# Fitting an antibody Fv to a polar, strand-rich site

A surface of strands and loops poses a problem of polar complementarity: backbone groups and charged side chains give up water only at a cost, which well-placed partners must repay. The target here, a small protein annotated as non-cytoplasmic, presented such a surface to an antibody Fv.

Target sequence: MNYRDFITDCISGGYNVHISVTEKRVHIISEMTSASYPKKEINLDELQAYVYYMNNFGSQITTEGL

Starting Fv: VH: QVQLEQSGAEVKKPGSSVKVSCKASGPSFTSYFISWVRQAPGQGLEWMGRINGNNGRTNYAQKFQGRVTFTADKSTATSYMELRSLKSEDTAVYYCARKRVYSDLNAMDVWGLGTTVTVSS VL: DIVMTQSPLSLPVIPGEPASISCRSSQSLPNSNVIRPVDWYLQKPGQSPQLLIYLLDTRYSGVPDRFSGSGSGTDFTLTISRVEAEDVGVYYCLQGGQGGTYTFGGGTKLEIK

All structures and effects on binding were computed with a model, and none was measured. Numbering runs sequentially along each chain; binder residues carry VH or VL, and all others belong to the target.

At the start, VH surrounded E31 and reached H18 and S20, while VL lay along the stretch from T33 to E41 and covered R25 and H27. Each mutant was built from the best design so far, the current lead, and its changes were kept only if it took over that role.

## VL V34I and VL I35T

In CDR-L1, VL V34 rested against Y37, while VL I35 touched R25 and S36 and formed a backbone hydrogen bond with S36. Introduced into the starting design, the changes produced no net change in predicted binding.

VL I34 additionally reached A35, and VL T35 kept the backbone bond but lost the packing. Gains and losses may have cancelled.

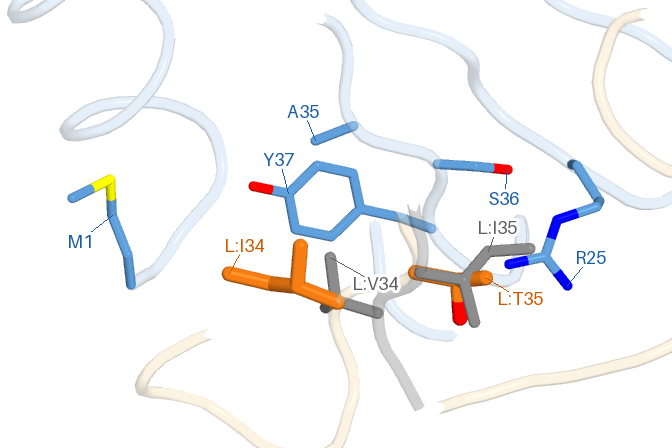
VL V34I and VL I35T near target M1, R25, A35, S36 and Y37, with old side chains gray, new ones orange and target residues blue. Throughout, dashed lines are the polar contacts of just the one model drawn; only those that persist from model to model count as bonds in the text.

## VH D104H and VL I35T

VH D104, in CDR-H3, hydrogen-bonded to H18 and S20 but lay against the like-charged E64; VL I35 touched R25 and S36. Together, the changes were predicted to improve binding, and the mutant became the current lead.

VH H104 bonded to and rested against S20, and VL T35 again kept its backbone bond. Relief of repulsion from E64 is a plausible reason, although the histidine was not tested alone.

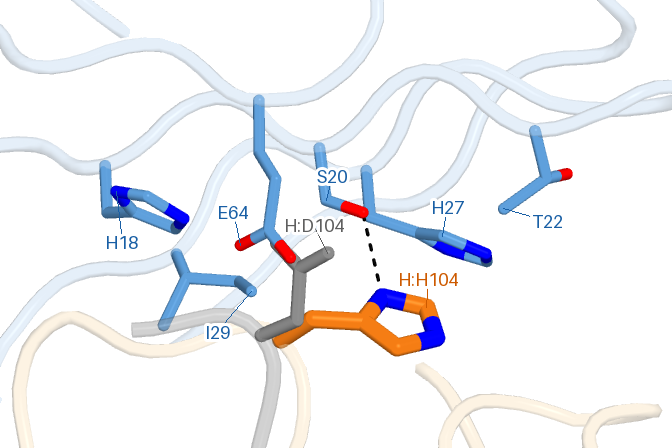
VH D104H with target H18, S20, T22, H27, I29 and E64.

## VH N52R and VL T58E

VH N52, in CDR-H2, now only grazed E31, and VL T58, in CDR-L2, had no lasting target contact. The mutant was predicted to outperform the current lead, and replaced it.

VH R52 formed a salt bridge with E31, and VL E58 hydrogen-bonded to T22. Both longer side chains apparently reached polar partners that the shorter ones had not held, so either could have contributed.

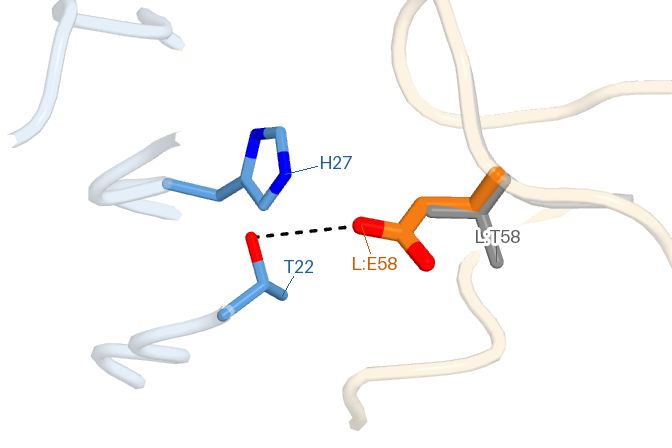
VL T58E with target T22 and H27.

## VL V34I

VL V34 still leaned on Y37. With isoleucine installed, the Fv proved an inferior binder in the model.

VL I34 touched M1, F6, A35 and Y37, but neighboring VL N33 lost its contact with E41. The extra bulk may have disturbed the loop; touching more of the target was not enough.

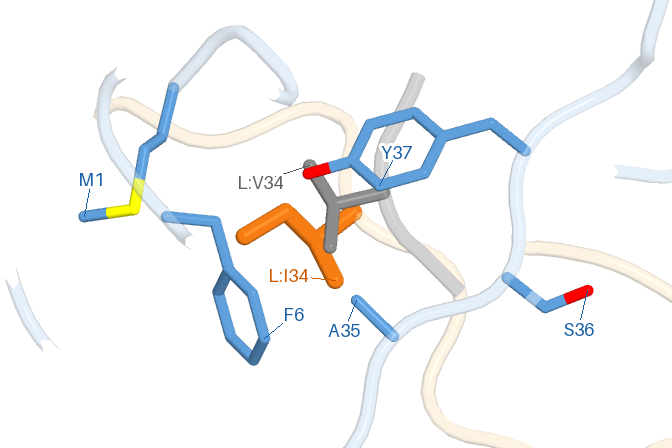
VL V34I with target M1, F6, A35, S36 and Y37.

## VL L56R and VL Q98E

VL L56 lay against R25, and VL Q98, in CDR-L3, only brushed M32 and T33. Swapped into the current lead, the changes severely impaired predicted binding.

The complex could not be modelled reliably. An arginine facing R25 would be expected to repel it, but the added glutamate could also have been responsible.

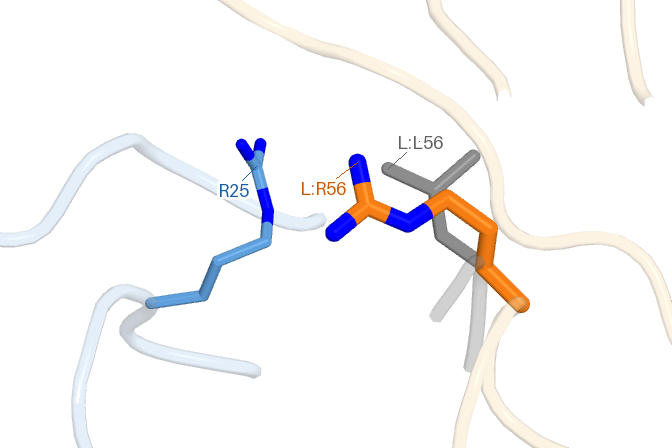
VL L56R with target R25.

## VH Y102A and VL D57L

VH Y102, in CDR-H3, lay across N16, V17, H18 and S30 and hydrogen-bonded to E31 and the N16 backbone. VL D57 scarcely met R25 and H27. For this mutant, the computed strength of binding shrank sharply.

VH A102 retained contact only with N16, while VL L57 met R25 and VL L56 lost it. Removing the broad ring and its hydroxyl was the likelier cause.

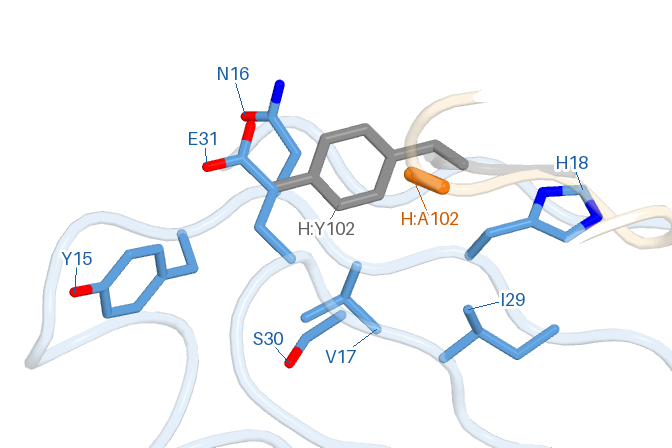
VH Y102A with target Y15, N16, V17, H18, I29, S30 and E31.

## VH Y102N and VH H104E

VH Y102 covered the patch around N16, and VH H104 was bonded to S20. Introduced into the current lead, the changes produced a large loss in predicted binding.

VH N102 hardly reached N16 or H18, suggesting that polarity could not replace the ring. VH E104 kept the S20 bond but returned a negative charge to the vicinity of E64. Either defect may have mattered.

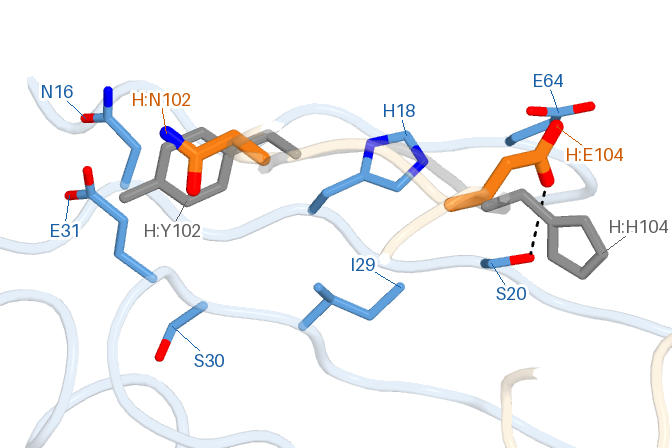
VH Y102N and VH H104E with target N16, H18, S20, I29, S30, E31 and E64.

## VH R52W and VL N33D

VH R52 formed a salt bridge with E31, and VL N33 lay against E41. According to the model, this pair probably impaired binding greatly.

VH W52 touched E31 but could not balance its charge, and VL D33 placed an acid beside E41. The mutant thus seemed to suit both glutamates less well.

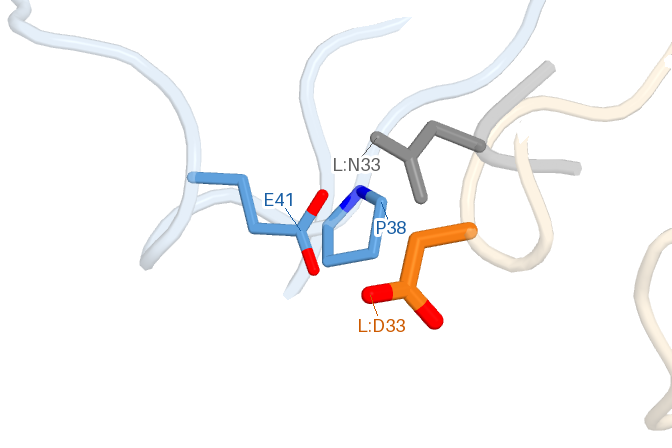
VL N33D with target P38 and E41.

## VH S103L and VL R36I

VH S103 made only glancing contact with H18 and I29, as did VL R36 with T33 and S34. The current lead was predicted to remain by far the better binder.

Neither hydrophobic replacement gained a firm contact, and VH Y102 lost its packing with V17 and H18. The original residues may have supported their loops, although the contacts did not settle this.

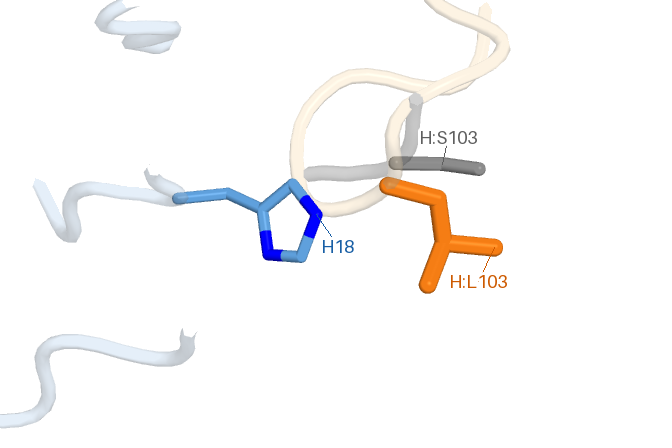
VH S103L with target H18.

## VL L56I

VL L56 rested against R25. With its isomer isoleucine installed, the Fv proved a superior binder in the model and became the current lead.

VL I56 still touched R25. Elsewhere, VL G99 gained a backbone hydrogen bond with M32, while VH Y102 lost its bond to E31 and some other packing disappeared. The gain belonged to this change, but the contacts did not clearly explain it.

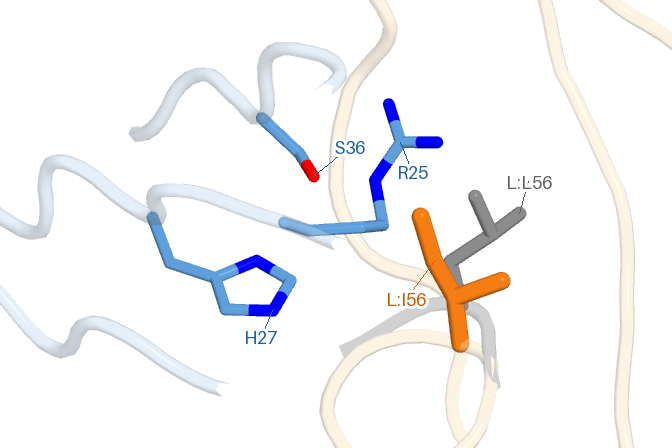
VL L56I with target R25, H27 and S36.

## VL P37I and VL G100E

VL P37 sat against S34, A35 and S36, and VL G100 shared a backbone hydrogen bond with M32. Swapped into the current lead, the changes strongly impaired predicted binding.

VL I37 touched H27 and S34 but left A35 and S36. VL E100 kept the backbone bond and added a hydrogen bond to Y15, yet lay close to E31. Repulsion there, or loss of the proline's fit, may have outweighed the additions.

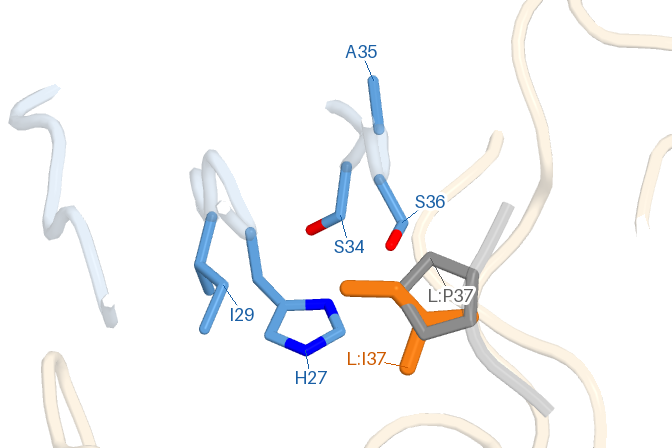
VL P37I with target H27, I29, S34, A35 and S36.

## VH F33R and VL I56E

VH F33, in CDR-H1, lay against E31, and VL I56 against R25. For this mutant, the expected strength of binding fell steeply.

No dependable arrangement of the complex emerged, although each change offered an opposite charge to its target neighbor. One or both positions may have needed nonpolar packing more than a charged partner.

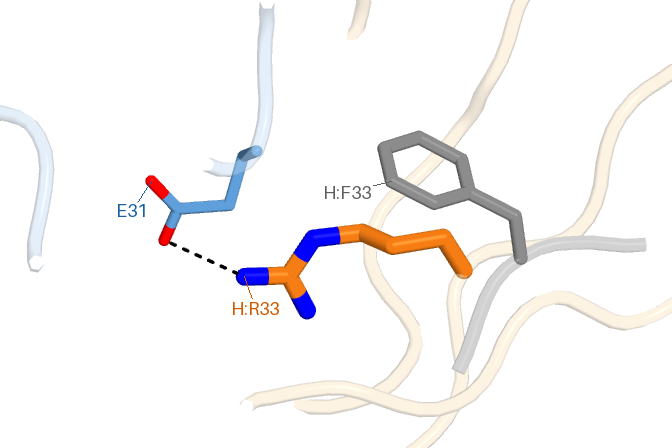
VH F33R with target E31.

## VH H104D and VL I56L

VH H104 hydrogen-bonded to S20 and, through its backbone, to H18; VL I56 touched R25. Introduced into the current lead, these reversions produced a loss in predicted binding.

VH D104 bonded to H18 and S20 but again approached E64, and VL L56 still met R25. Because leucine had already fared worse than isoleucine there, the loss could not be assigned to the aspartate.

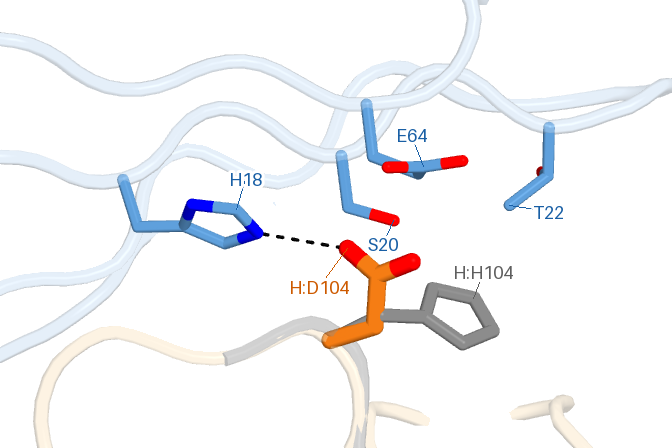
VH H104D with target H18, S20, T22 and E64.

## VH R50I and VL P37T

VH R50, in CDR-H2, hydrogen-bonded to the E31 backbone, and VL P37 lay along S34 to S36. These changes probably weakened binding substantially, by the model's estimate.

VH I50 lost that bond and merely skimmed M32. VL T37 gained a backbone bond with S34 but gave up S36. Losing either the arginine's anchorage or the proline's rigidity could have been costly.

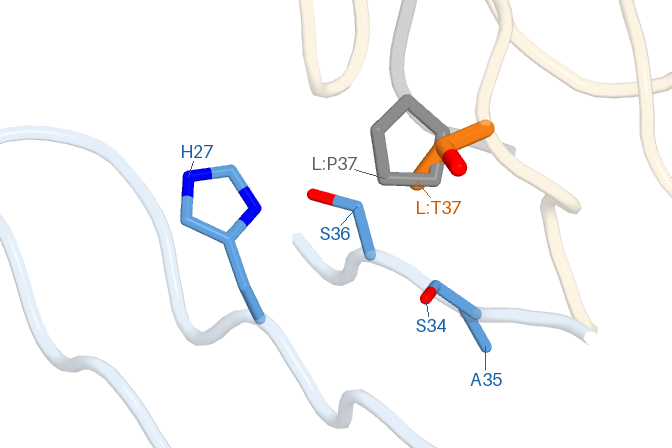
VL P37T with target H27, S34, A35 and S36.

## VH N106V and VL Q98Y

VH N106, in CDR-H3, touched I29, while VL Q98 lay at the fringe of M32 and T33. The current lead was predicted to be much the better binder.

VH V106 still touched I29, and VL Y98 found no stable partner. VL G99 lost its bond with M32, and VH Y102 lost V17 and H18 while regaining its E31 bond, hinting at indirect effects on the loops.

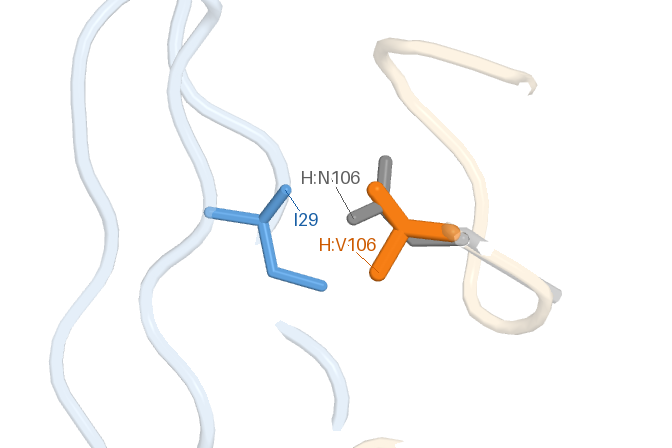
VH N106V with target I29.

## VH Y102F and VL T35I

VH Y102 bonded to the N16 backbone and covered N16, V17, H18, S30 and E31; VL T35 held its backbone bond with S36. With both changes installed, the Fv proved a far inferior binder in the model.

VH F102 lost the hydrogen bond and touched only N16 and E31, while VL I35 kept its bond and regained R25. The hydroxyl may have seated the ring, although the accompanying reversion prevented a clean assignment.

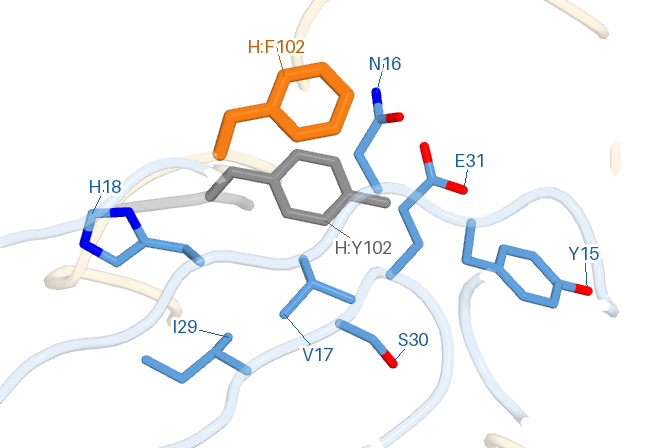
VH Y102F with target Y15, N16, V17, H18, I29, S30 and E31.

## VL T35F

VL T35 engaged S36 through the backbone. Swapped into the current lead, phenylalanine greatly impaired predicted binding.

VL F35 touched F6 and A35, but the backbone bond disappeared and the Fv shifted on the target. VH Y102 lost its N16 bond and its contacts with V17 and E31. The ring was probably too bulky for a position that had accommodated threonine and isoleucine.

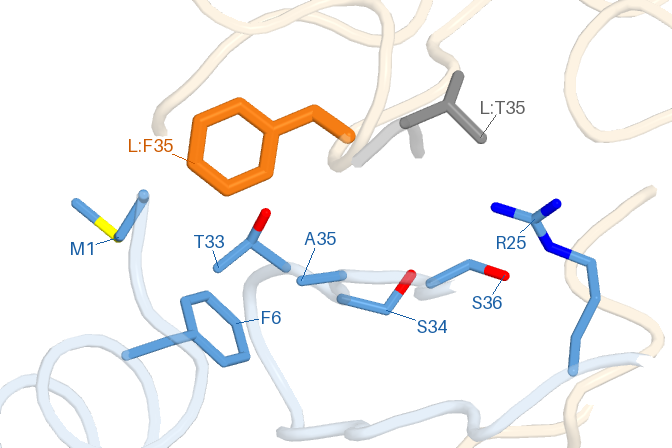
VL T35F with target M1, F6, R25, T33, S34, A35 and S36.

## The final design and what the site favored

The best design was the VL L56I mutant, which also carried VH N52R, VH D104H, VL I35T and VL T58E. It was predicted to bind far better than the starting Fv, with a confidently modelled interface.

Final Fv: VH: QVQLEQSGAEVKKPGSSVKVSCKASGPSFTSYFISWVRQAPGQGLEWMGRIRGNNGRTNYAQKFQGRVTFTADKSTATSYMELRSLKSEDTAVYYCARKRVYSHLNAMDVWGLGTTVTVSS VL: DIVMTQSPLSLPVIPGEPASISCRSSQSLPNSNVTRPVDWYLQKPGQSPQLLIYLIDERYSGVPDRFSGSGSGTDFTLTISRVEAEDVGVYYCLQGGQGGTYTFGGGTKLEIK

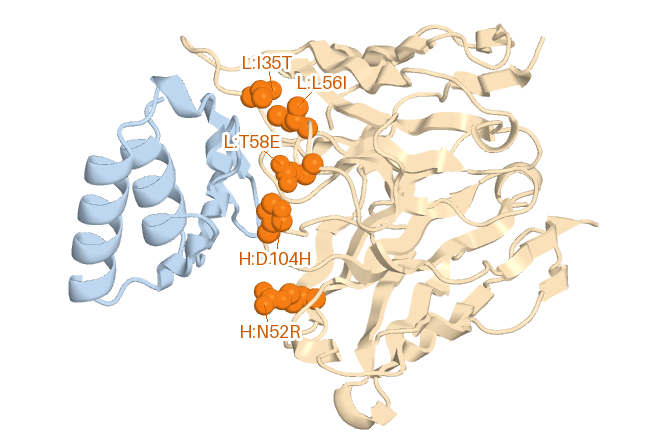
The whole final complex, with the target pale blue, the binder pale orange and side chains that differ from the start as orange spheres.

The predictions favored surrounding E31 with arginines: VH R52 and VH R57 for salt bridges and VH R50 for its backbone, with VH F33 alongside. On the adjacent strand, they favored tyrosine at VH 102, providing both a ring and a hydroxyl, and histidine over an acid at VH 104, near S20 and E64.

In VL, they favored a nonpolar, branched isoleucine at position 56 against R25 and a glutamate at 58 reaching T22. Compact VL V34, VL T35 and VL P37 followed the strand from S34 to Y37, neutral VL N33 hydrogen-bonded to E41, and the CDR-L3 glycines made backbone bonds with M32 and T33.

The predictions argued against acids beside E31, E41 or E64, either charge at VL 56, extra bulk at VL 34 or VL 35, and hydrophobic replacements at the margins of the interface. Most of these preferences were inferred from paired changes; only those for VL I56, VL V34 and the avoidance of phenylalanine at VL 35 rested on single ones.